# Minibinder design against a Clostridium immunoglobulin-like domain-containing protein

Target sequence: MTGVKDQTVKLGSTFNPLSGVKATDKEDGDLTSAIRVTGSVDTSKAGVYKLTYTVVDKDGGKAEASCNITVEDQKYPTYDSKTIYTGGDIVVYNGETYKCKWWTQGEIPGASEWGAWEKIS

Starting binder sequence: SVYMMIEELKREIDRELPREAARESKRSMDIHLETLKAQGLDSPEGLMEMLKPHYERLEYDKKKARQ

Backbone model:
């Protein structure tokens, strides 16, 4: 079984526990679709989550691997469309970090080439 | 009057910046002004404080437009 490794992901990101995880067997071939995952990752909450991957071949042989997924703590507040922002303010929006260059209210980070928000992540 | 300074800045924005940048800048300034009016902060002093970041934005946008 390959691809099971410790990882760090950003708060609020999308995480697929099966991405890049594969299992093969000499006799049974590709068993990737038979992999079961125990545990889950809540990317909305910072912390360390244990995932355990298991697969059973047709002959009853078992393979097991575990990893720790770290969800980073969010350093900056989440963007709020009703908040007035001024130069130097930093927010998280849609998994990305933006710095405000000047006074703005209601402007979606990253929506305008000429807007107040500069992506810094 | 400070309202004359606001109109002068809008004219300079139109003169110096690409159309899209100028539209964004003037829209932002109008929103800022309406916010001050709603809060009762549109005294001459308040309007002068509002203008500062908008002058700074103009200089930033002018540099960006040259790139």
């Amino acid at each position: 079984m390959t691809g099971v490794k410790d990882q760090t992901v950003k708060l609020g990101s999308t995480f697929n526990p099966l991405s890049g995880v594969k299992a093969t067997d000499k006799e049974d071939g590709d068993l990737t679709s038979a992999i079961r995952v125990t545990g889950s990752v809540d990317t909305s909450k910072a912390g360390v989550y244990k995932l355990t991957y298991t697969v059973v071949d047709k002959d009853g042989g078992k393979a097991e691997a575990s990893c720790n997924i770290t969800v980073e703590d969010q350093k900056y507040p989440t963007y709020d469309s009703k908040t007035i922002y001024t130069g130097g303010d930093i927010v998280v929006y849609n998994g990305e970090t933006y710095k405000c260059k000047w006074w703005t209210q209601g402007e979606i980070p990253g929506a305008s080439e000429w807007g107040a928000w500069e992506k810094i992540s | 009057s400070v309202y004359m300074m606001i109109e002068e800045l809008k004219r300079e924005i139109d003169r110096e910046l690409p159309r899209e940048a100028a539209r964004e800048s003037k829209r932002s300034m109008d929103i800022h002004l309406e916010t001050l009016k709603a809060q009762g902060l549109d005294s001459p002093e308040g309007l002068m404080e509002m203008l500062k970041p908008h002058y700074e934005r103009l200089e930033y946008d002018k540099k960006k437009a040259r790139q």

The site lies on loops of the target that carry Trp102, Trp103 and Trp114. In the 67-residue starting binder, Pro18, Glu20, Ala21, Asp61 and Lys64 gather around target Trp114. Binder Ile31, His32 and Thr35, on helix 2, meet target Trp103, while binder Arg57 and Tyr60, on helix 3, lie against target Trp102.

All structures and binding outcomes here are computed rather than measured. Each trial alters the parent sequence, meaning the best binder design up to that point.

## Trial 1: asparagine in place of Tyr60

Binder Tyr60, on helix 3, rests against target Lys101 and Trp102 and hydrogen bonds to the lysine. With asparagine here, the design is expected to be a weaker binder, and the parent sequence stays.

Asn60 only grazes target Trp102. Around target Trp103, binder His32 loses its hydrogen bond and Thr35 its packing, although Ser28 gains a bond to the backbone. A short polar amide is probably a poor partner for the Trp102 ring.

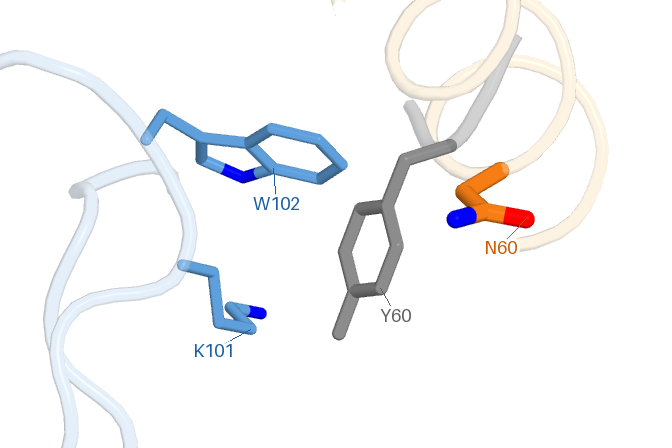
Asparagine (orange) in place of binder Tyr60 (gray), with target Lys101 and Trp102 in blue. In every panel, a dashed line is a polar contact in that particular model; some don't hold up in repeat predictions, and the text doesn't count them.

## Trial 2: methionine in place of Pro18

Pro18 sits in a binder loop, against target Trp114. The methionine variant is expected to be a far weaker binder and is set aside.

It cannot be placed reliably on the target. Proline restricts the backbone while offering a compact nonpolar surface, and flexible methionine may reproduce neither feature.

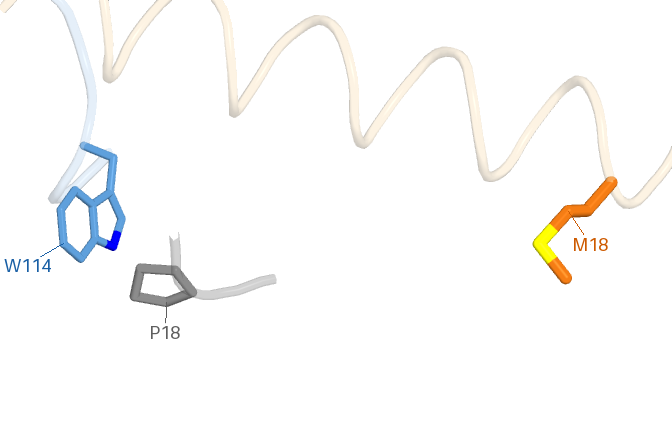
Methionine in place of binder Pro18, overlaid on the parent's pose, with target Trp114.

## Trial 3: methionine in place of Asp61

Binder Asp61, on helix 3, also touches target Trp114. A much weaker binder is expected from this change, so it is dropped.

No dependable binding arrangement emerges. Methionine often pairs well with aromatic rings, but it may be too long for this space.

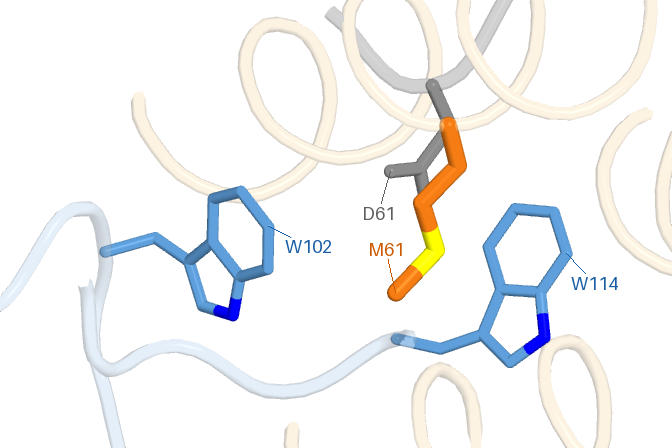
Methionine in place of binder Asp61, with target Trp102 and Trp114.

## Trial 4: glutamine in place of Pro18

This change puts a polar amide where the binder's loop proline meets target Trp114. The result is expected to be a far weaker binder than the parent sequence and is not kept.

Its position on the target is uncertain. Glutamine can form hydrogen bonds, but that apparently does not make up for the proline's shape and stiffness.

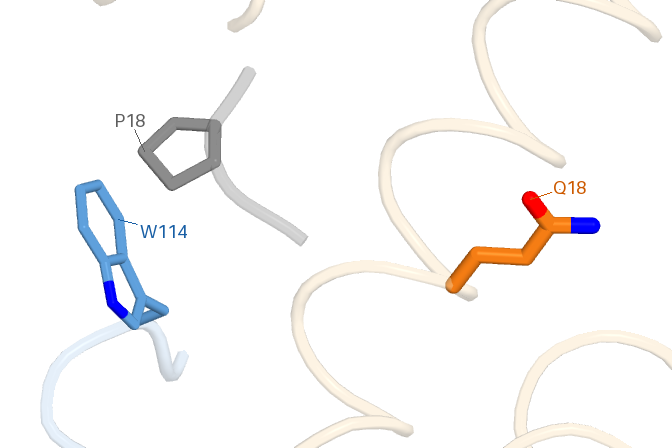
Glutamine in place of binder Pro18, overlaid on the parent's pose, with target Trp114.

## Trial 5: alanine in place of Glu24

Binder Glu24, on helix 2, only brushes target Ser112 and Trp114. With alanine, predicted binding is essentially unchanged, and the parent sequence keeps its glutamate.

Ala24 retains a marginal contact with target Trp114. The glutamate side chain seems to contribute little on balance in this setting.

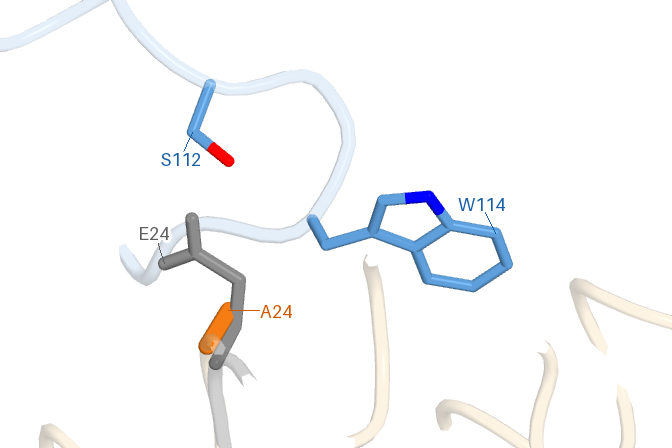
Alanine in place of binder Glu24, with target Ser112 and Trp114.

## Trial 6: valine in place of Lys64

From helix 3, binder Lys64 lies along target Trp114 and hydrogen bonds to the backbone of target Glu113. Valine is expected to make a much weaker binder, so lysine stays.

The modelled complex is too uncertain to give contacts. Valine lacks both the reach and the hydrogen-bonding tip of lysine, and it is less comfortable in a helix, any of which could matter.

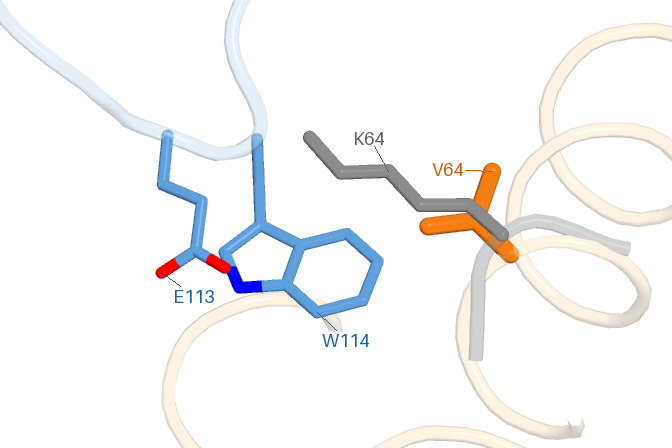
Valine in place of binder Lys64, with target Glu113 and Trp114.

## Trial 7: tyrosine in place of Pro18

Here an aromatic side chain replaces the binder proline that leans on target Trp114. This design is expected to be a far weaker binder and is discarded.

No well-defined complex is predicted. Although aromatic rings can stack, tyrosine may be too bulky here, or may leave the loop too mobile.

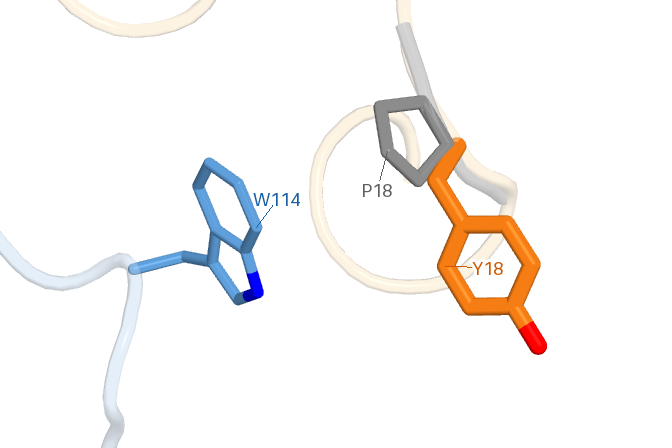
Tyrosine in place of binder Pro18, with target Trp114.

## Trial 8: glutamate in place of Arg57 and tryptophan in place of Lys64

Both changes fall on binder helix 3. Arg57 rests on target Trp102 and hydrogen bonds to the Trp114 backbone, while Lys64 touches target Trp114 and bonds to the Glu113 backbone. Together they are expected to give a much weaker binder, and neither is kept.

The variant has no trustworthy placement. Losing long, positive hydrogen-bond donors near the target's Glu107 and Glu113 is a plausible cause, but the effects of the two changes cannot be separated.

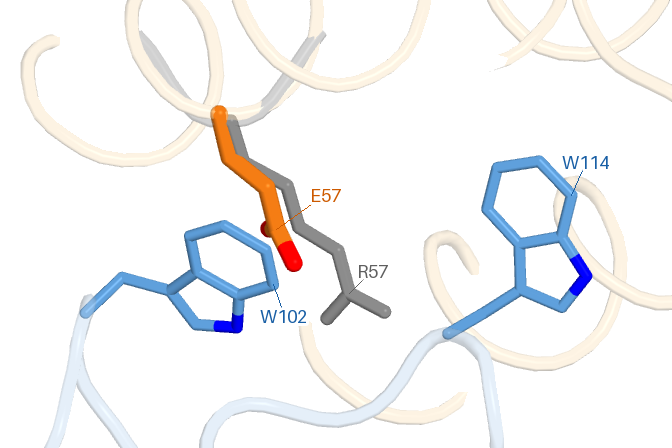
Glutamate in place of binder Arg57, overlaid on the parent's pose, with target Trp102 and Trp114.

## Trial 9: proline in place of Ala65

Binder Ala65, near the end of helix 3, makes only glancing contact with target Trp114. With proline, a far weaker binder is expected, and the parent sequence stands.

How this variant would dock is unclear. Proline lacks the backbone hydrogen that a helix relies on, so it probably distorts the turn holding binder Asp61 and Lys64.

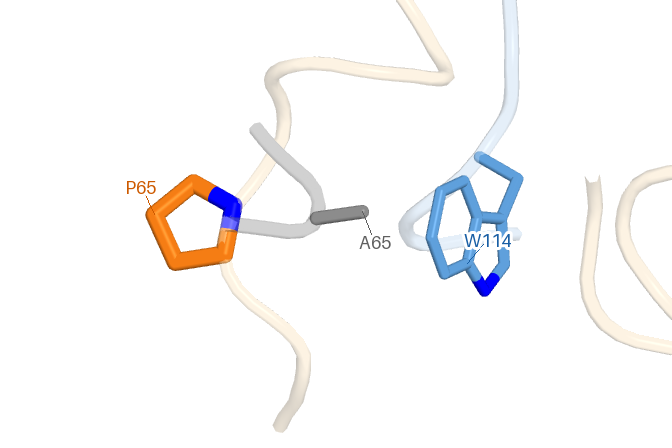
Proline in place of binder Ala65, with target Trp114.

## Trial 10: alanine in place of Tyr60

This change trims away the binder ring that touches target Lys101 and Trp102, along with its hydrogen bond to the lysine. The design is expected to be a stronger binder and becomes the parent sequence.

Ala60 still sits against target Trp102. Binder Ser28 gains a hydrogen bond to the target's Trp103 backbone, and binder Glu24 settles against target Ser112, though near the like-charged Glu107. Binder Thr35 loses its bond to target Gln105. Asparagine also brings the Ser28 bond, so alanine's advantage more likely comes from a small nonpolar group that keeps contact with Trp102.

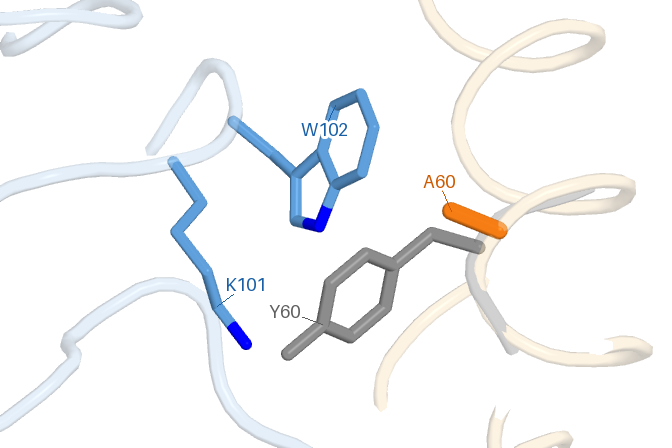
Alanine in place of binder Tyr60, with target Lys101 and Trp102.

## Trial 11: phenylalanine in place of Asp61

In the parent sequence carrying Ala60, an aromatic ring replaces the binder aspartate beside target Trp114. The variant is expected to be a much weaker binder and is not carried forward.

Its binding mode is unresolved. Taken with the methionine result, this suggests that large nonpolar side chains do not suit position 61.

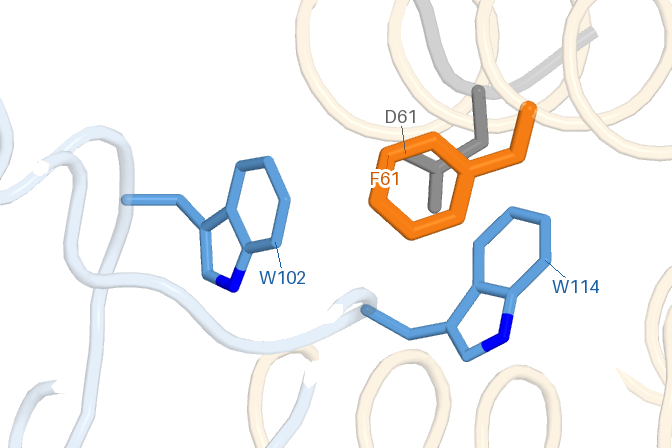
Phenylalanine in place of binder Asp61, with target Trp102 and Trp114.

## Trial 12: phenylalanine in place of Leu58

Binder Leu58, on helix 3, has no persistent contact with the target. Phenylalanine is expected to yield a stronger binder, and it joins Ala60 in the parent sequence.

Phe58 makes no lasting target contact either, and the bond from binder Ser28 to the target's Trp103 backbone disappears. The contacts do not explain the gain, though better packing within the binder is one possibility.

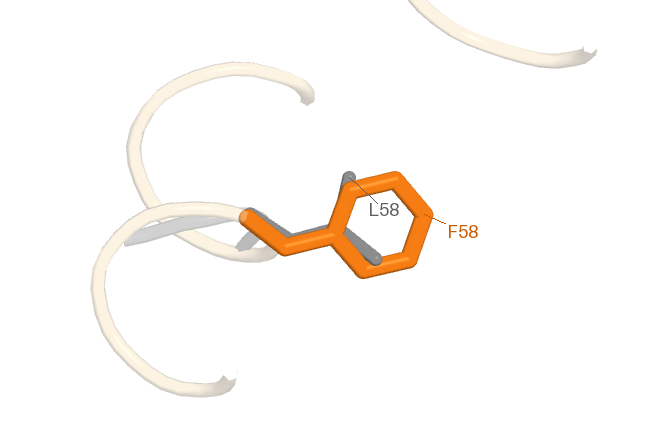
Phenylalanine in place of binder Leu58, with no target residue close enough to be drawn.

## Trial 13: isoleucine in place of Pro18

A branched nonpolar residue takes over the binder loop position that presses on target Trp114. The expected result is a far weaker binder, so proline remains.

The prediction does not settle on a reliable complex. Hydrophobicity alone seems insufficient, which points to proline's shape or its hold on the backbone.

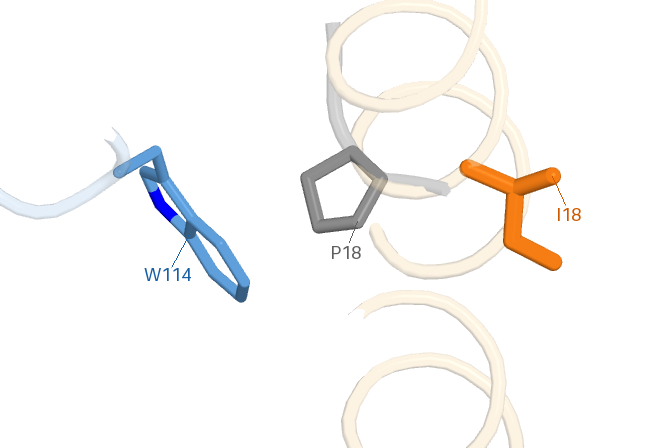
Isoleucine in place of binder Pro18, overlaid on the parent's pose, with target Trp114.

## Trial 14: isoleucine in place of Ser28 and asparagine in place of Asp61

Binder Ser28, on helix 2, skims target Trp103, Thr104 and Glu107, while binder Asp61 lies against target Trp114. The double variant is expected to be a stronger binder, and both changes enter the parent sequence.

Ile28 nestles against target Trp103 and Glu107. Asn61 keeps the contact with target Trp114 and adds a hydrogen bond to its backbone. Binder Ile31 now reaches target Gln105, and binder Pro53 meets target Trp103 as binder Thr35 loses that contact. Binder Glu24 trades its packing against target Ser112 and Trp114 for a hydrogen bond to Ser112.

Isoleucine plausibly covers more of Trp103, while asparagine supplies a hydrogen-bond donor at about aspartate's size. Neither change is tested alone, so the credit belongs to the pair.

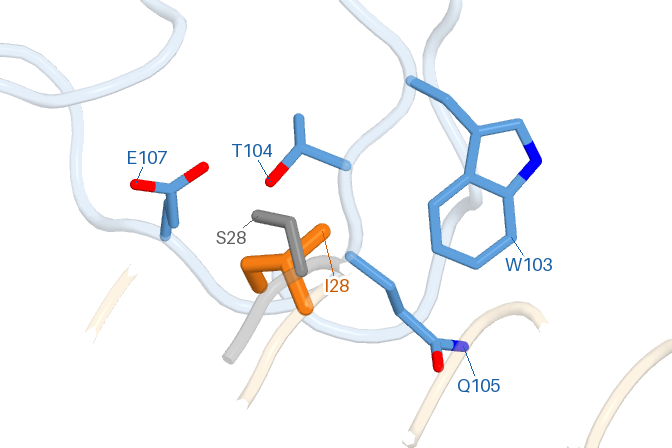
Isoleucine in place of binder Ser28, with target Trp103, Thr104, Gln105 and Glu107.

## Trial 15: tyrosine in place of His32

Binder His32, on helix 2, both touches target Trp103 and hydrogen bonds to it. With tyrosine the design is expected to be a weaker binder, and histidine is retained.

Tyr32 keeps the packing without the hydrogen bond, and binder Glu24 loses its bond to target Ser112. Binder Arg27 gains a bond to the target's Gln105 backbone, and binder Ile28 reaches target Thr104. These gains apparently do not compensate, perhaps because the smaller histidine ring is better placed to pack and bond at once.

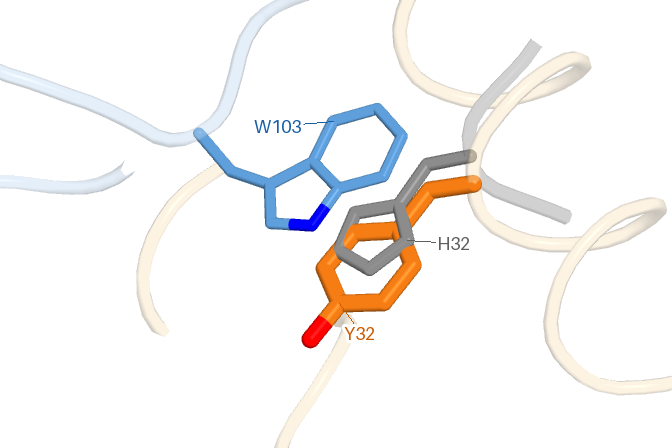
Tyrosine in place of binder His32, with target Trp103.

## Trial 16: aspartate in place of Pro18

This change brings a negative charge to the binder loop, where proline abuts target Trp114. A much weaker binder is expected, and the parent sequence is left as it is.

Asp18 touches target Trp114 and even hydrogen bonds to it. However, binder Glu20 loses contact with that tryptophan, binder Glu24 loses its bond to target Ser112, and binder Arg57 no longer rests on target Gly115. The new bond seems to be worth less than the surrounding fit that proline supports.

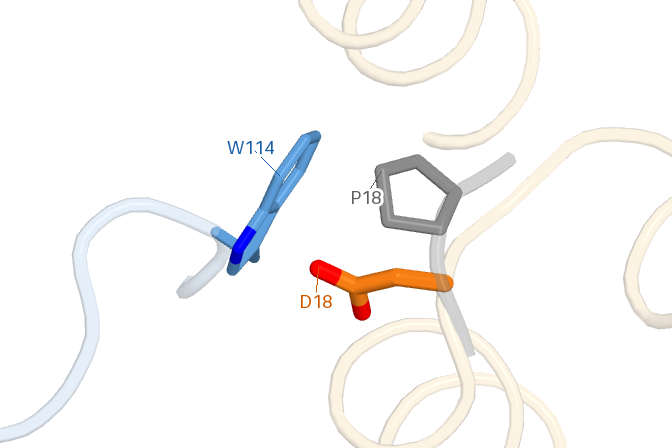
Aspartate in place of binder Pro18, with target Trp114.

## Trial 17: leucine in place of Glu24 and arginine in place of His54

Binder Glu24 hydrogen bonds to target Ser112 and sits near the like charge of target Glu107. Binder His54, on helix 3, just reaches target Trp103. The pair of changes is expected to produce a far weaker binder, and neither is adopted.

No reliable contacts can be read. Leucine removes the charge repulsion but cannot form the hydrogen bond, and arginine may crowd the area around Trp103. Either could be responsible, and alanine's neutral result at position 24 in an earlier parent does not settle which.

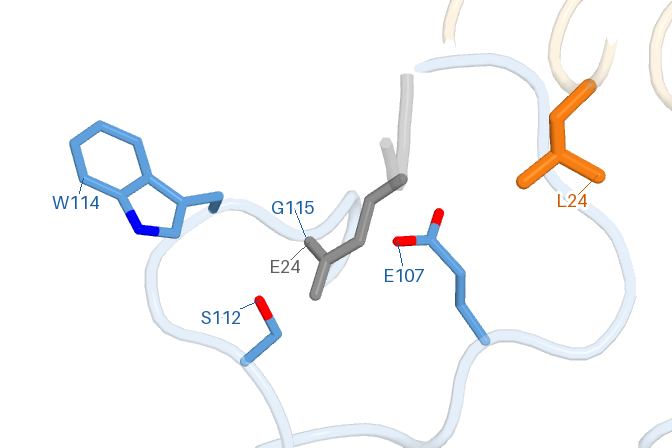
Leucine in place of binder Glu24, overlaid on the parent's pose, with target Glu107, Ser112, Trp114 and Gly115.

## The best design

The best design comes from trial 14 and carries Ile28, Phe58, Ala60 and Asn61. It is expected to be a far stronger binder than the starting design, and its interface is predicted with confidence.

Final binder sequence: SVYMMIEELKREIDRELPREAARESKRIMDIHLETLKAQGLDSPEGLMEMLKPHYERFEANKKKARQ

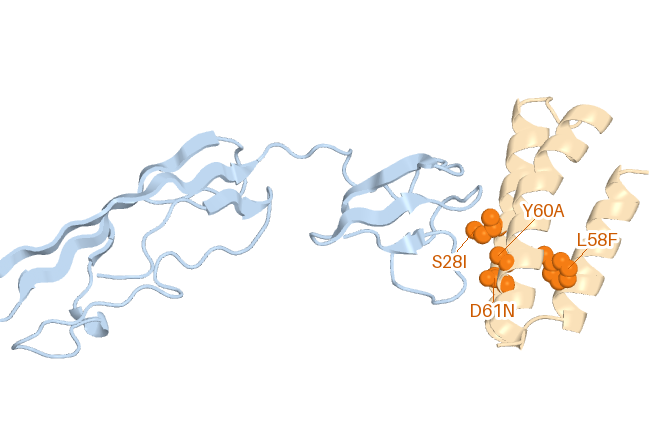
The whole final complex, with the target pale blue, the binder pale orange and the side chains that differ from the start as orange spheres.

## What this target wants from a binder

The predictions favor a close fit around the target's loop tryptophans, supported by hydrogen bonds to the nearby backbone. At target Trp114, they favor proline at binder position 18, a short polar residue such as asparagine at 61, and lysine at 64. In the final model, Lys64 bonds to the backbone of target Glu113 and forms a salt bridge with its side chain.

At target Trp102, the favored partners are a small nonpolar residue at binder position 60 and arginine at 57. That arginine is never changed alone, but in the final model it also bonds to the target's Trp114 backbone and pairs with target Glu107. At target Trp103, the predictions favor binder His32 for its combined packing and hydrogen bond, flanked by nonpolar Ile28, Ile31 and Pro53. Ile28 and Asn61 are supported only as a pair, and Phe58 is favored without any steady contact of its own.

The predictions argue against replacing binder Pro18, putting large nonpolar groups at 61, giving up the long positive side chain at 64, or introducing proline at 65. Less strongly, they also disfavor asparagine at 60 and tyrosine at 32. Although the site is aromatic, they favor side chains of fitting size and hydrogen-bonding ability over added hydrophobic bulk around Trp114.